The target is an acyl-CoA dehydrogenase/oxidase C-terminal domain-containing protein.

Target sequence: MGLGIARRSLHIMNQYATDRQAFGRSIREFGQIQRHIGESWAEYRAMRAYIYDTARTLDLSKGGQRLDSDGVKLYATTRAKEIADRAIQVLGGYGYVAEYVVERLWRDAKLLEIGGGTVESHQKNVTRDLNQDPDAVLR

Starting minibinder: SEKKLKRGLVYLSVKSAKDTIGIMQSNGSPDPESDVKLYERLKKLFEEGKTEEVTEKELEIGIDLI

Co-folded model of the target and the binder:
């Protein structure tokens, strides 16, 4: 759910920045809008790359699978909410129909943080596993 | 290998869907029964070692659940 929330939120805010005019120019030209889109793209691509690397390197016969399986969920969940929040800010209450969609995406991301395998649970698992395998950060 | 990658993506998808099933149902997802059916199919194929039978469309939806 986190990767999909991030992708949809980024798509919506990027499309809106193309469509919306202010002061005779597309809002895409404003620095704050560029920051929202640019940061969200980088986080989305990092999230996707981390998911694929985790999938490629999993060893299901060993406990080490938890470190990255928890890490990727932690990153995807927290970044998906942040990207959805940026999309809400970019749409800024201009009465654009997609505003309801990004608000829904934000609520879904928030529920991921506090429901089923919460952010705190993932943080705890990563911390415990790093204590048991401190050399993980050196590899 | 492509085979190991697909197996890993299915595993992560199943783990993430398990964590979010209640959220998908309680948020009034437009087709919550379809999401549960996909989760159950991916879980079954993973447990049986048959992740090669997962279609590309099923995999794309599963990855979005991560």
């Amino acid at each position: 759910m986190g990767l999909g929330i991030a992708r949809r939120s980024l798509h919506i805010m990027n499309q809106y920045a193309t469509d919306r005019q202010a002061f005779g120019r597309s809002i895409r030209e404003f620095g704050q809008i560029q920051r929202h889109i640019g940061e969200s793209w980088a986080e989305y691509r990092a999230m996707r790359a981390y998911i694929y690397d985790t999938a490629r390197t999993l060893d299901l016969s060993k406990g080490g699978q938890r470190l990255d399986s928890d890490g990727v969920k932690l990153y995807a969940t927290t970044r998906a909410k942040e990207i959805a929040d940026r999309a809400i800010q970019v749409l800024g209450g201009y009465g654009y129909v997609a505003e309801y969609v990004v608000e829904r995406l934000w609520r879904d991301a928030k529920l991921l943080e506090i429901g089923g395998g919460t952010v705190e649970s993932h943080q705890k698992n990563v911390t415990r596993d790093l204590n048991q395998d401190p050399d993980a950060v050196l590899r | 290998s492509e085979k190991k990658l697909k197996r890993g993506l299915v595993y992560l998808s199943v783990k993430s869907a398990k964590d979010t099933i209640g959220i998908m149902q309680s948020n009034g997802s437009p087709d919550p029964e379809s999401d549960v059916k996909l989760y159950e199919r991916l879980k079954k194929l993973f447990e049986e070692g048959k992740t090669e039978e997962v279609t590309e469309k099923e995999l794309e939806i599963g990855i979005d659940l991560i």

All structures and binding effects here are inferred by computation, not measured.

Does T20D make the binder stick better to the target? Yes, it is predicted to improve on the starting design. Thr20, on the binder's first helix, rests against the target's Met1 and Leu112. Aspartate keeps both contacts and adds a salt bridge to the target's Lys73 and a hydrogen bond to the backbone of Met1. The binder's Ser16 also gains a hydrogen bond to Lys73, although its Asn27 and Asp64 lose hydrogen bonds elsewhere. A carboxylate seems well suited to a spot with both a lysine and a backbone partner in reach. This variant becomes the baseline, the design on which further swaps are made and judged.

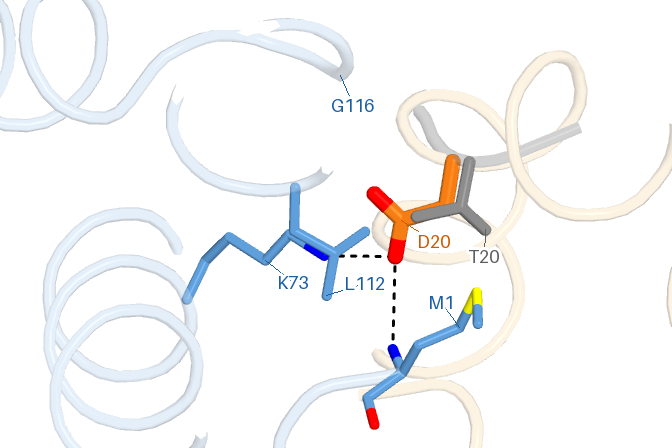
T20D, with the old side chain in gray, the new one in orange, and the target's Met1, Lys73, Leu112 and Gly116 in blue. These views use one predicted model apiece and draw its polar contacts as dashes; a bond that most other predictions lack is treated as absent in the text.

Is it true that Y11S changes binding very little compared with the baseline? No, predicted binding deteriorates. Tyr11, on the binder's first helix, lies against the target's Leu58 and Leu60, while serine hardly reaches either. Losing that cover over two greasy side chains is the likely cost, and tyrosine stays.

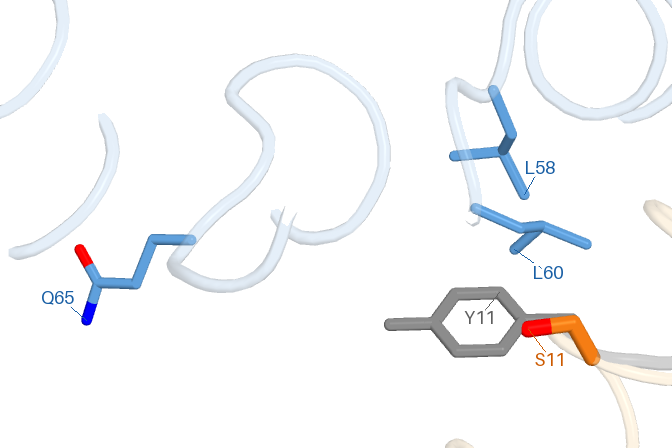
Y11S beside the target's Leu58, Leu60 and Gln65.

Which way does affinity move with D20N? Downward, according to the prediction. Asparagine is about the size of aspartate but has no charge. It still touches the target's Leu112, yet loses the salt bridge to Lys73 and the contacts with Met1. The binder's Asp19 picks up a salt bridge to Lys73, apparently without making up the difference. Since threonine also does worse, the negative charge at position 20 probably matters, and Asp20 is kept.

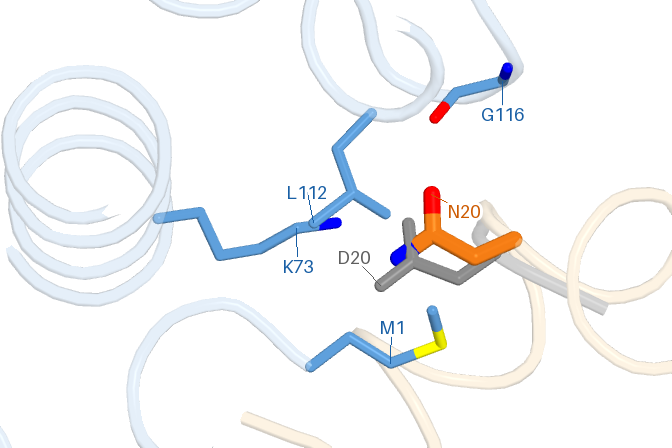
D20N among the target's Met1, Lys73, Leu112 and Gly116.

What is the effect of P30E on binding? Neutral: modelled binding is essentially unaltered. Pro30 sits in a binder loop and only grazes the target's Arg8 and Arg104. Glutamate could in principle pair with those arginines, but it settles into no lasting contact. The baseline keeps its proline.

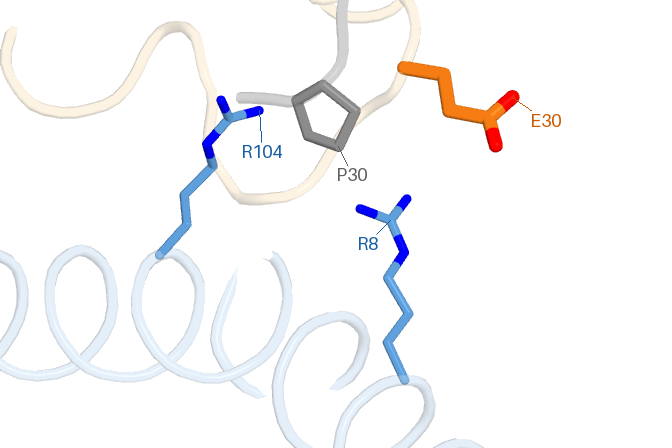
P30E with the target's Arg8 and Arg104.

Will Y11E let the binder engage the target more strongly? No, it is expected to engage about as strongly. Unlike serine, glutamate still reaches the target's Leu58 and Leu60, and it adds a hydrogen bond to the backbone of Leu60. It also brings a negative charge close to the target's Asp59, while the binder's Arg7 gains a salt bridge to that same aspartate. Gains and costs may cancel, and reach seems to count for more here than an aromatic ring. The swap is not carried forward.

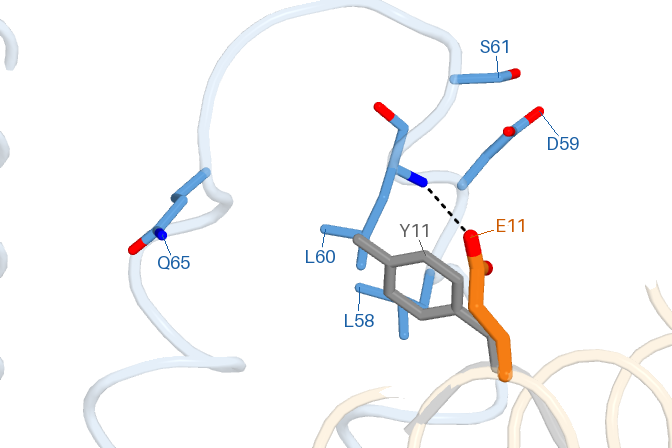
Y11E near the target's Leu58, Asp59 and Leu60.

How does L12V rate as a change to binding? Most likely harmful, the prediction says. Leu12 extends from the binder's first helix to meet the target's Thr54, Ala55, Leu58 and Ser69. Valine manages only a faint contact with Thr54. Both side chains are hydrophobic, but valine is shorter and branches closer to the backbone, so it probably leaves this space underfilled. Leucine remains.

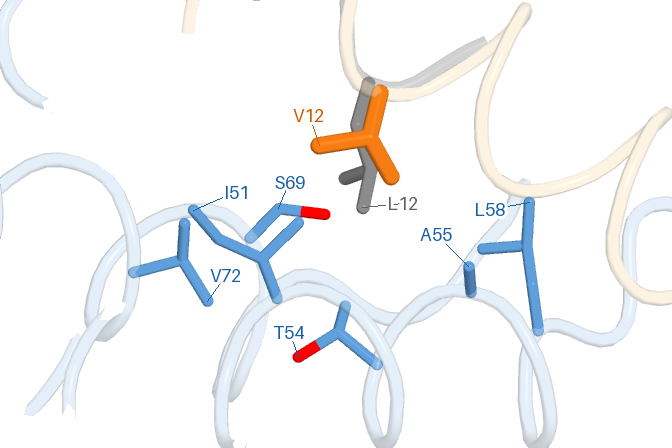
L12V amid the target's Thr54, Ala55, Leu58 and Ser69.

Does S29E give the binder a better hold on the target? No, computed binding stays roughly where it was. Ser29, in a binder loop, has no consistent partner on the target. Glutamate finds none either, and lands near the like charge of the target's Asp108. Any repulsion appears to cost little, and the baseline is unchanged.

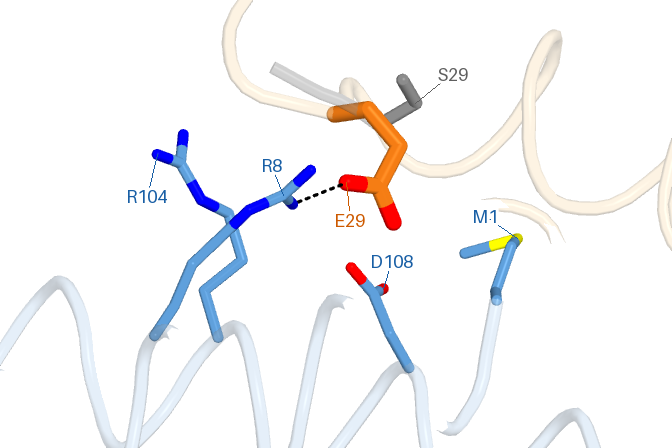
S29E with the target's Met1, Arg8, Arg104 and Asp108.

Is it true that F46L makes little difference to binding? Yes, that is the prediction. Phe46, on the binder's second helix, leans on the target's Leu60, and the smaller leucine loses that contact. It appears dispensable, perhaps because the binder's Tyr11 also covers Leu60. With nothing gained, Phe46 stays.

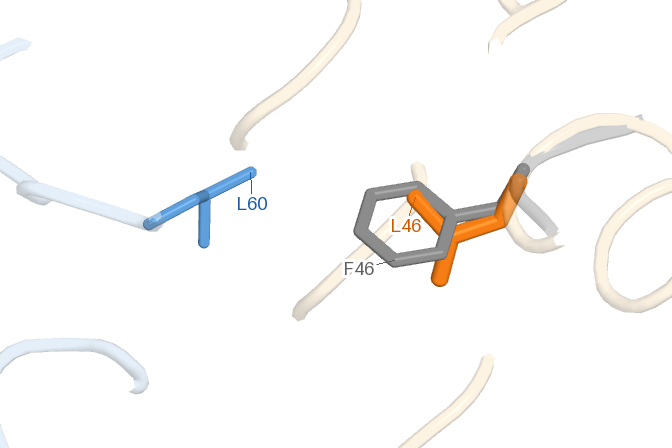
F46L and the target's Leu60.

In which direction does L5N shift affinity? Predicted affinity goes down. Leu5, early in the binder's first helix, sits against the target's Tyr52 and Arg56. Asparagine keeps the contact with Arg56 but loses the one with Tyr52. A short, polar amide is plausibly a poor replacement for leucine against that aromatic ring, and the swap is dropped.

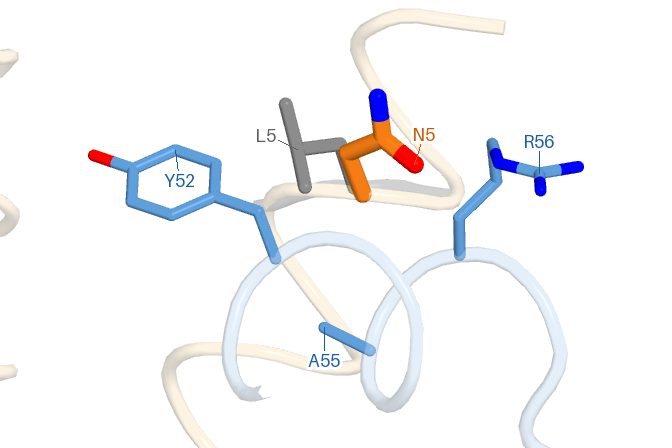
L5N next to the target's Tyr52, Ala55 and Arg56.

How does D19E affect binding? Favorably: modelled binding improves. In the baseline, Asp19 on the binder's first helix only brushes the target's Gly116, Gly117 and His122. Glutamate carries the same charge on a side chain one carbon longer, and it forms a hydrogen bond to His122. The added reach is the likely benefit, even though the binder's Lys15 loses a contact with the target's Ser69. Glu19 joins Asp20 in the baseline.

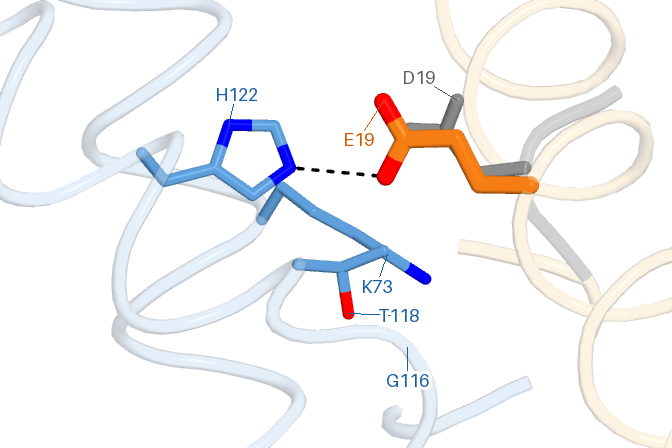
D19E with the target's Lys73, Gly116, Thr118 and His122.

Will the binder grip the target more strongly with I66E? No, it is predicted to grip less strongly. Ile66, at the very end of the binder, touches the target's Ile51 and makes backbone hydrogen bonds with Met1 and Gly2. Glutamate preserves all of these, so its own contacts don't explain the drop. Placing a charge against the hydrophobic Ile51 may be costly, and the binder's Ile63 also loses touch with the target's Leu3. Ile66 is retained.

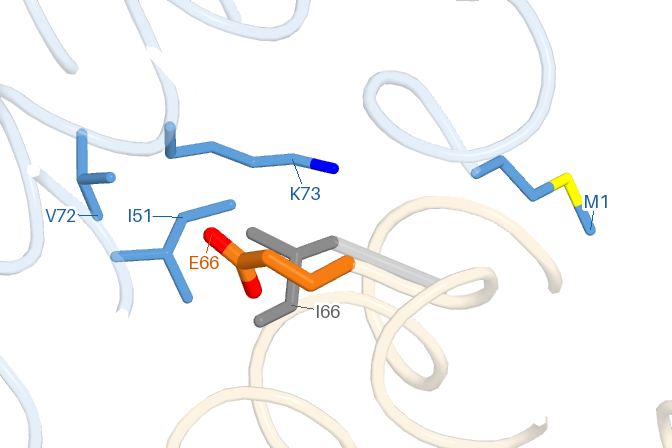
I66E among the target's Met1, Ile51, Val72 and Lys73.

How should K4A be rated for binding? Most likely neutral, going by the computation. Lys4, near the start of the binder's first helix, skims the target from Ala55 to Leu58, and alanine keeps just a glancing contact with Ala55. The long, charged side chain seems to contribute little. The baseline stays as it is.

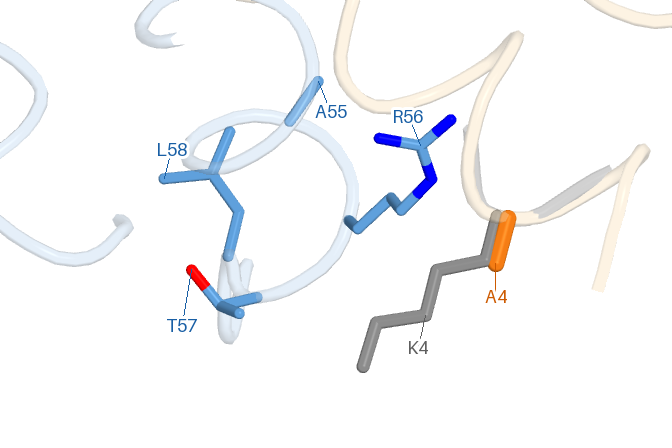
K4A alongside the target's Ala55, Arg56, Thr57 and Leu58.

Does D31V help the binder stick to the target? Yes, predicted binding improves. Asp31, in a binder loop, rests on the target's Met1, whereas valine makes only slight contact with it and gains no new partner. The contacts don't account for this result. Removing a charge or changing the loop's preferred shape might help, but both are guesses. Val31 enters the baseline with Asp20 and Glu19.

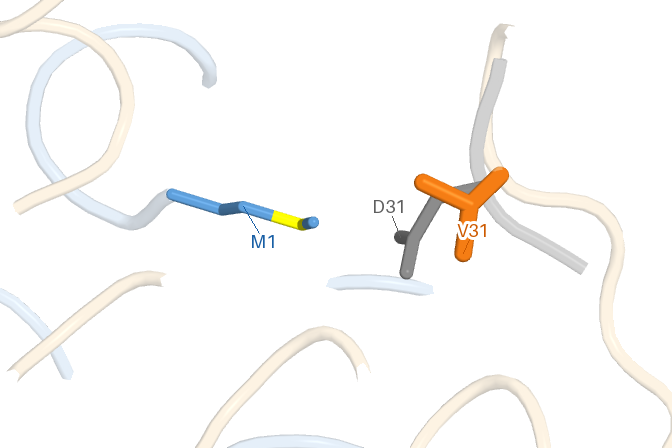
D31V and the target's Met1.

Is it true that L5E leaves binding close to that of the baseline? Yes, little change is predicted. Glutamate gives up leucine's contact with the target's Ala55, but stays against Tyr52 and Arg56 and adds a salt bridge to the arginine. Asparagine lost Tyr52 and had no charge to offer, which may be why these two polar replacements fare differently. Leu5 is kept.

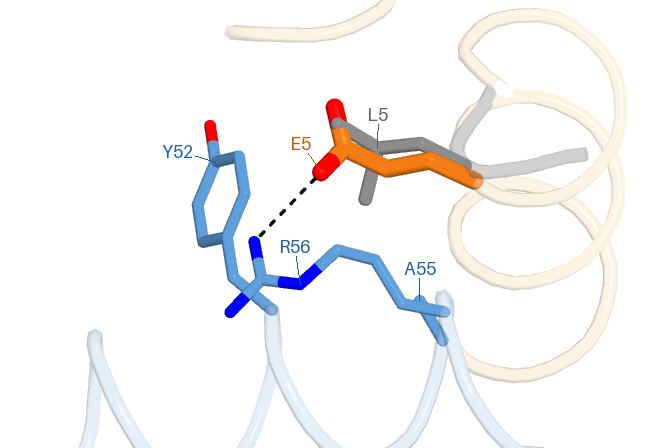
L5E beside the target's Tyr52, Ala55 and Arg56.

Where does affinity go with I63E? Computed affinity stays about level. Ile63, on the binder's third helix, nestles against the target's Leu3 and Tyr52. Glutamate holds both contacts, hydrogen bonds to Tyr52 and forms a salt bridge with the target's Arg48. The new bonds may only repay the cost of drawing a charged group away from water. The baseline keeps isoleucine.

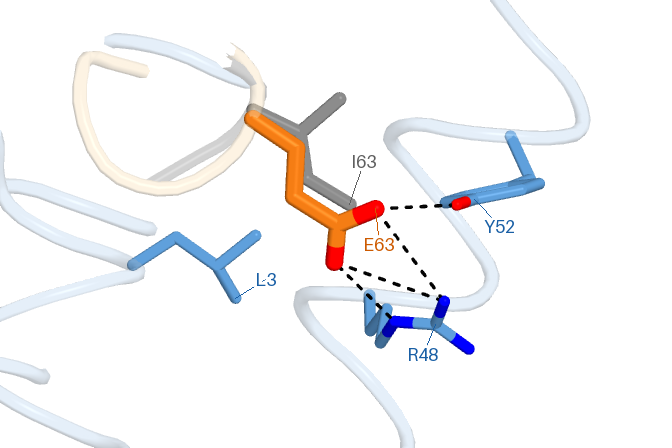
I63E with the target's Leu3, Arg48 and Tyr52.

What does E19K do to binding? Its predicted effect is neutral. The binder's Glu19 lies against the target's Thr118 and hydrogen bonds to His122, and lysine does the same despite its opposite charge. Together with the poorer showing of aspartate, this suggests that length and a hydrogen-bonding tip matter more here than the sign of the charge. Glu19 stays.

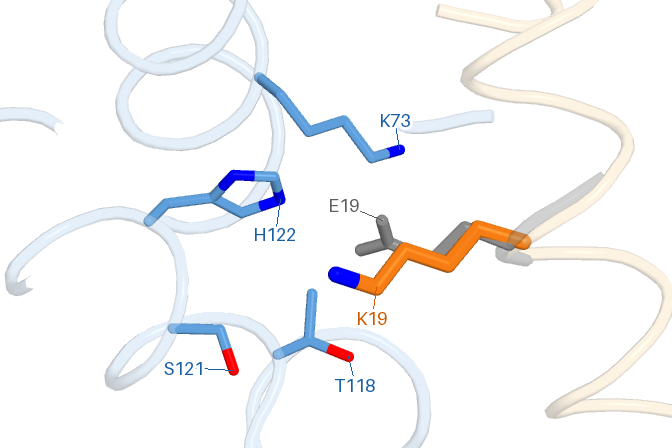
E19K near the target's Lys73, Thr118, Ser121 and His122.

The best design overall carries T20D, D19E and D31V. It is predicted to bind far better than the starting design, and its interface is modelled with confidence.

Final sequence: SEKKLKRGLVYLSVKSAKEDIGIMQSNGSPVPESDVKLYERLKKLFEEGKTEEVTEKELEIGIDLI

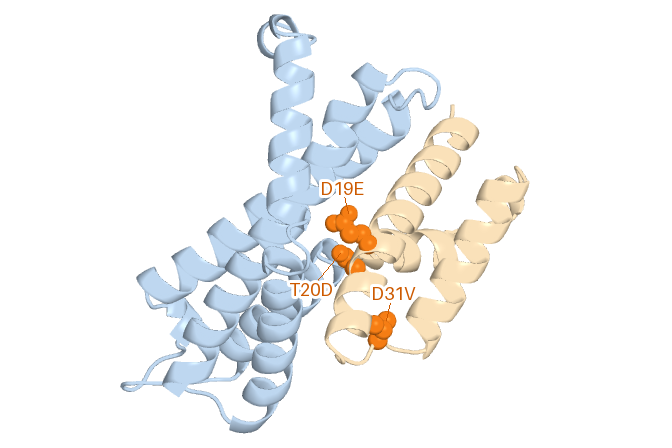
The whole final complex, with the target in pale blue, the binder in pale orange, and the side chains changed by D19E, T20D and D31V as orange spheres.

So what does this target want from a binder? The predictions favor an interface carried mostly by the binder's first helix, beginning with a largely hydrophobic stretch. Leucine suits position 12, against the target's Thr54, Ala55, Leu58 and Ser69. Position 11 does best with enough length to reach the target's Leu58 and Leu60, and position 5 with a side chain that stays on the target's Tyr52. Glutamate is tolerated at both 5 and 11.

Farther along that helix, the predictions favor well-placed polar groups: aspartate at 20 for the target's Lys73 and Met1 backbone, and a long hydrogen-bonding side chain at 19 for the target's His122. The binder's Ile23 and Met24 cover the target's Leu111 and Leu112, though no variant tests them. At the binder's tail, residues 64 to 66 make backbone hydrogen bonds with the target's first few residues, and isoleucine is preferred to glutamate at 66. Valine is favored over aspartate at 31, for reasons that remain unclear.

The predictions argue against serine at 11, valine at 12, asparagine at 5, removing the charge at 20 and adding a negative one at 66. The swaps tried at binder positions 4, 29, 30 and 46 make little difference, and even a new salt bridge at 5 or 63 brings no expected gain in binding.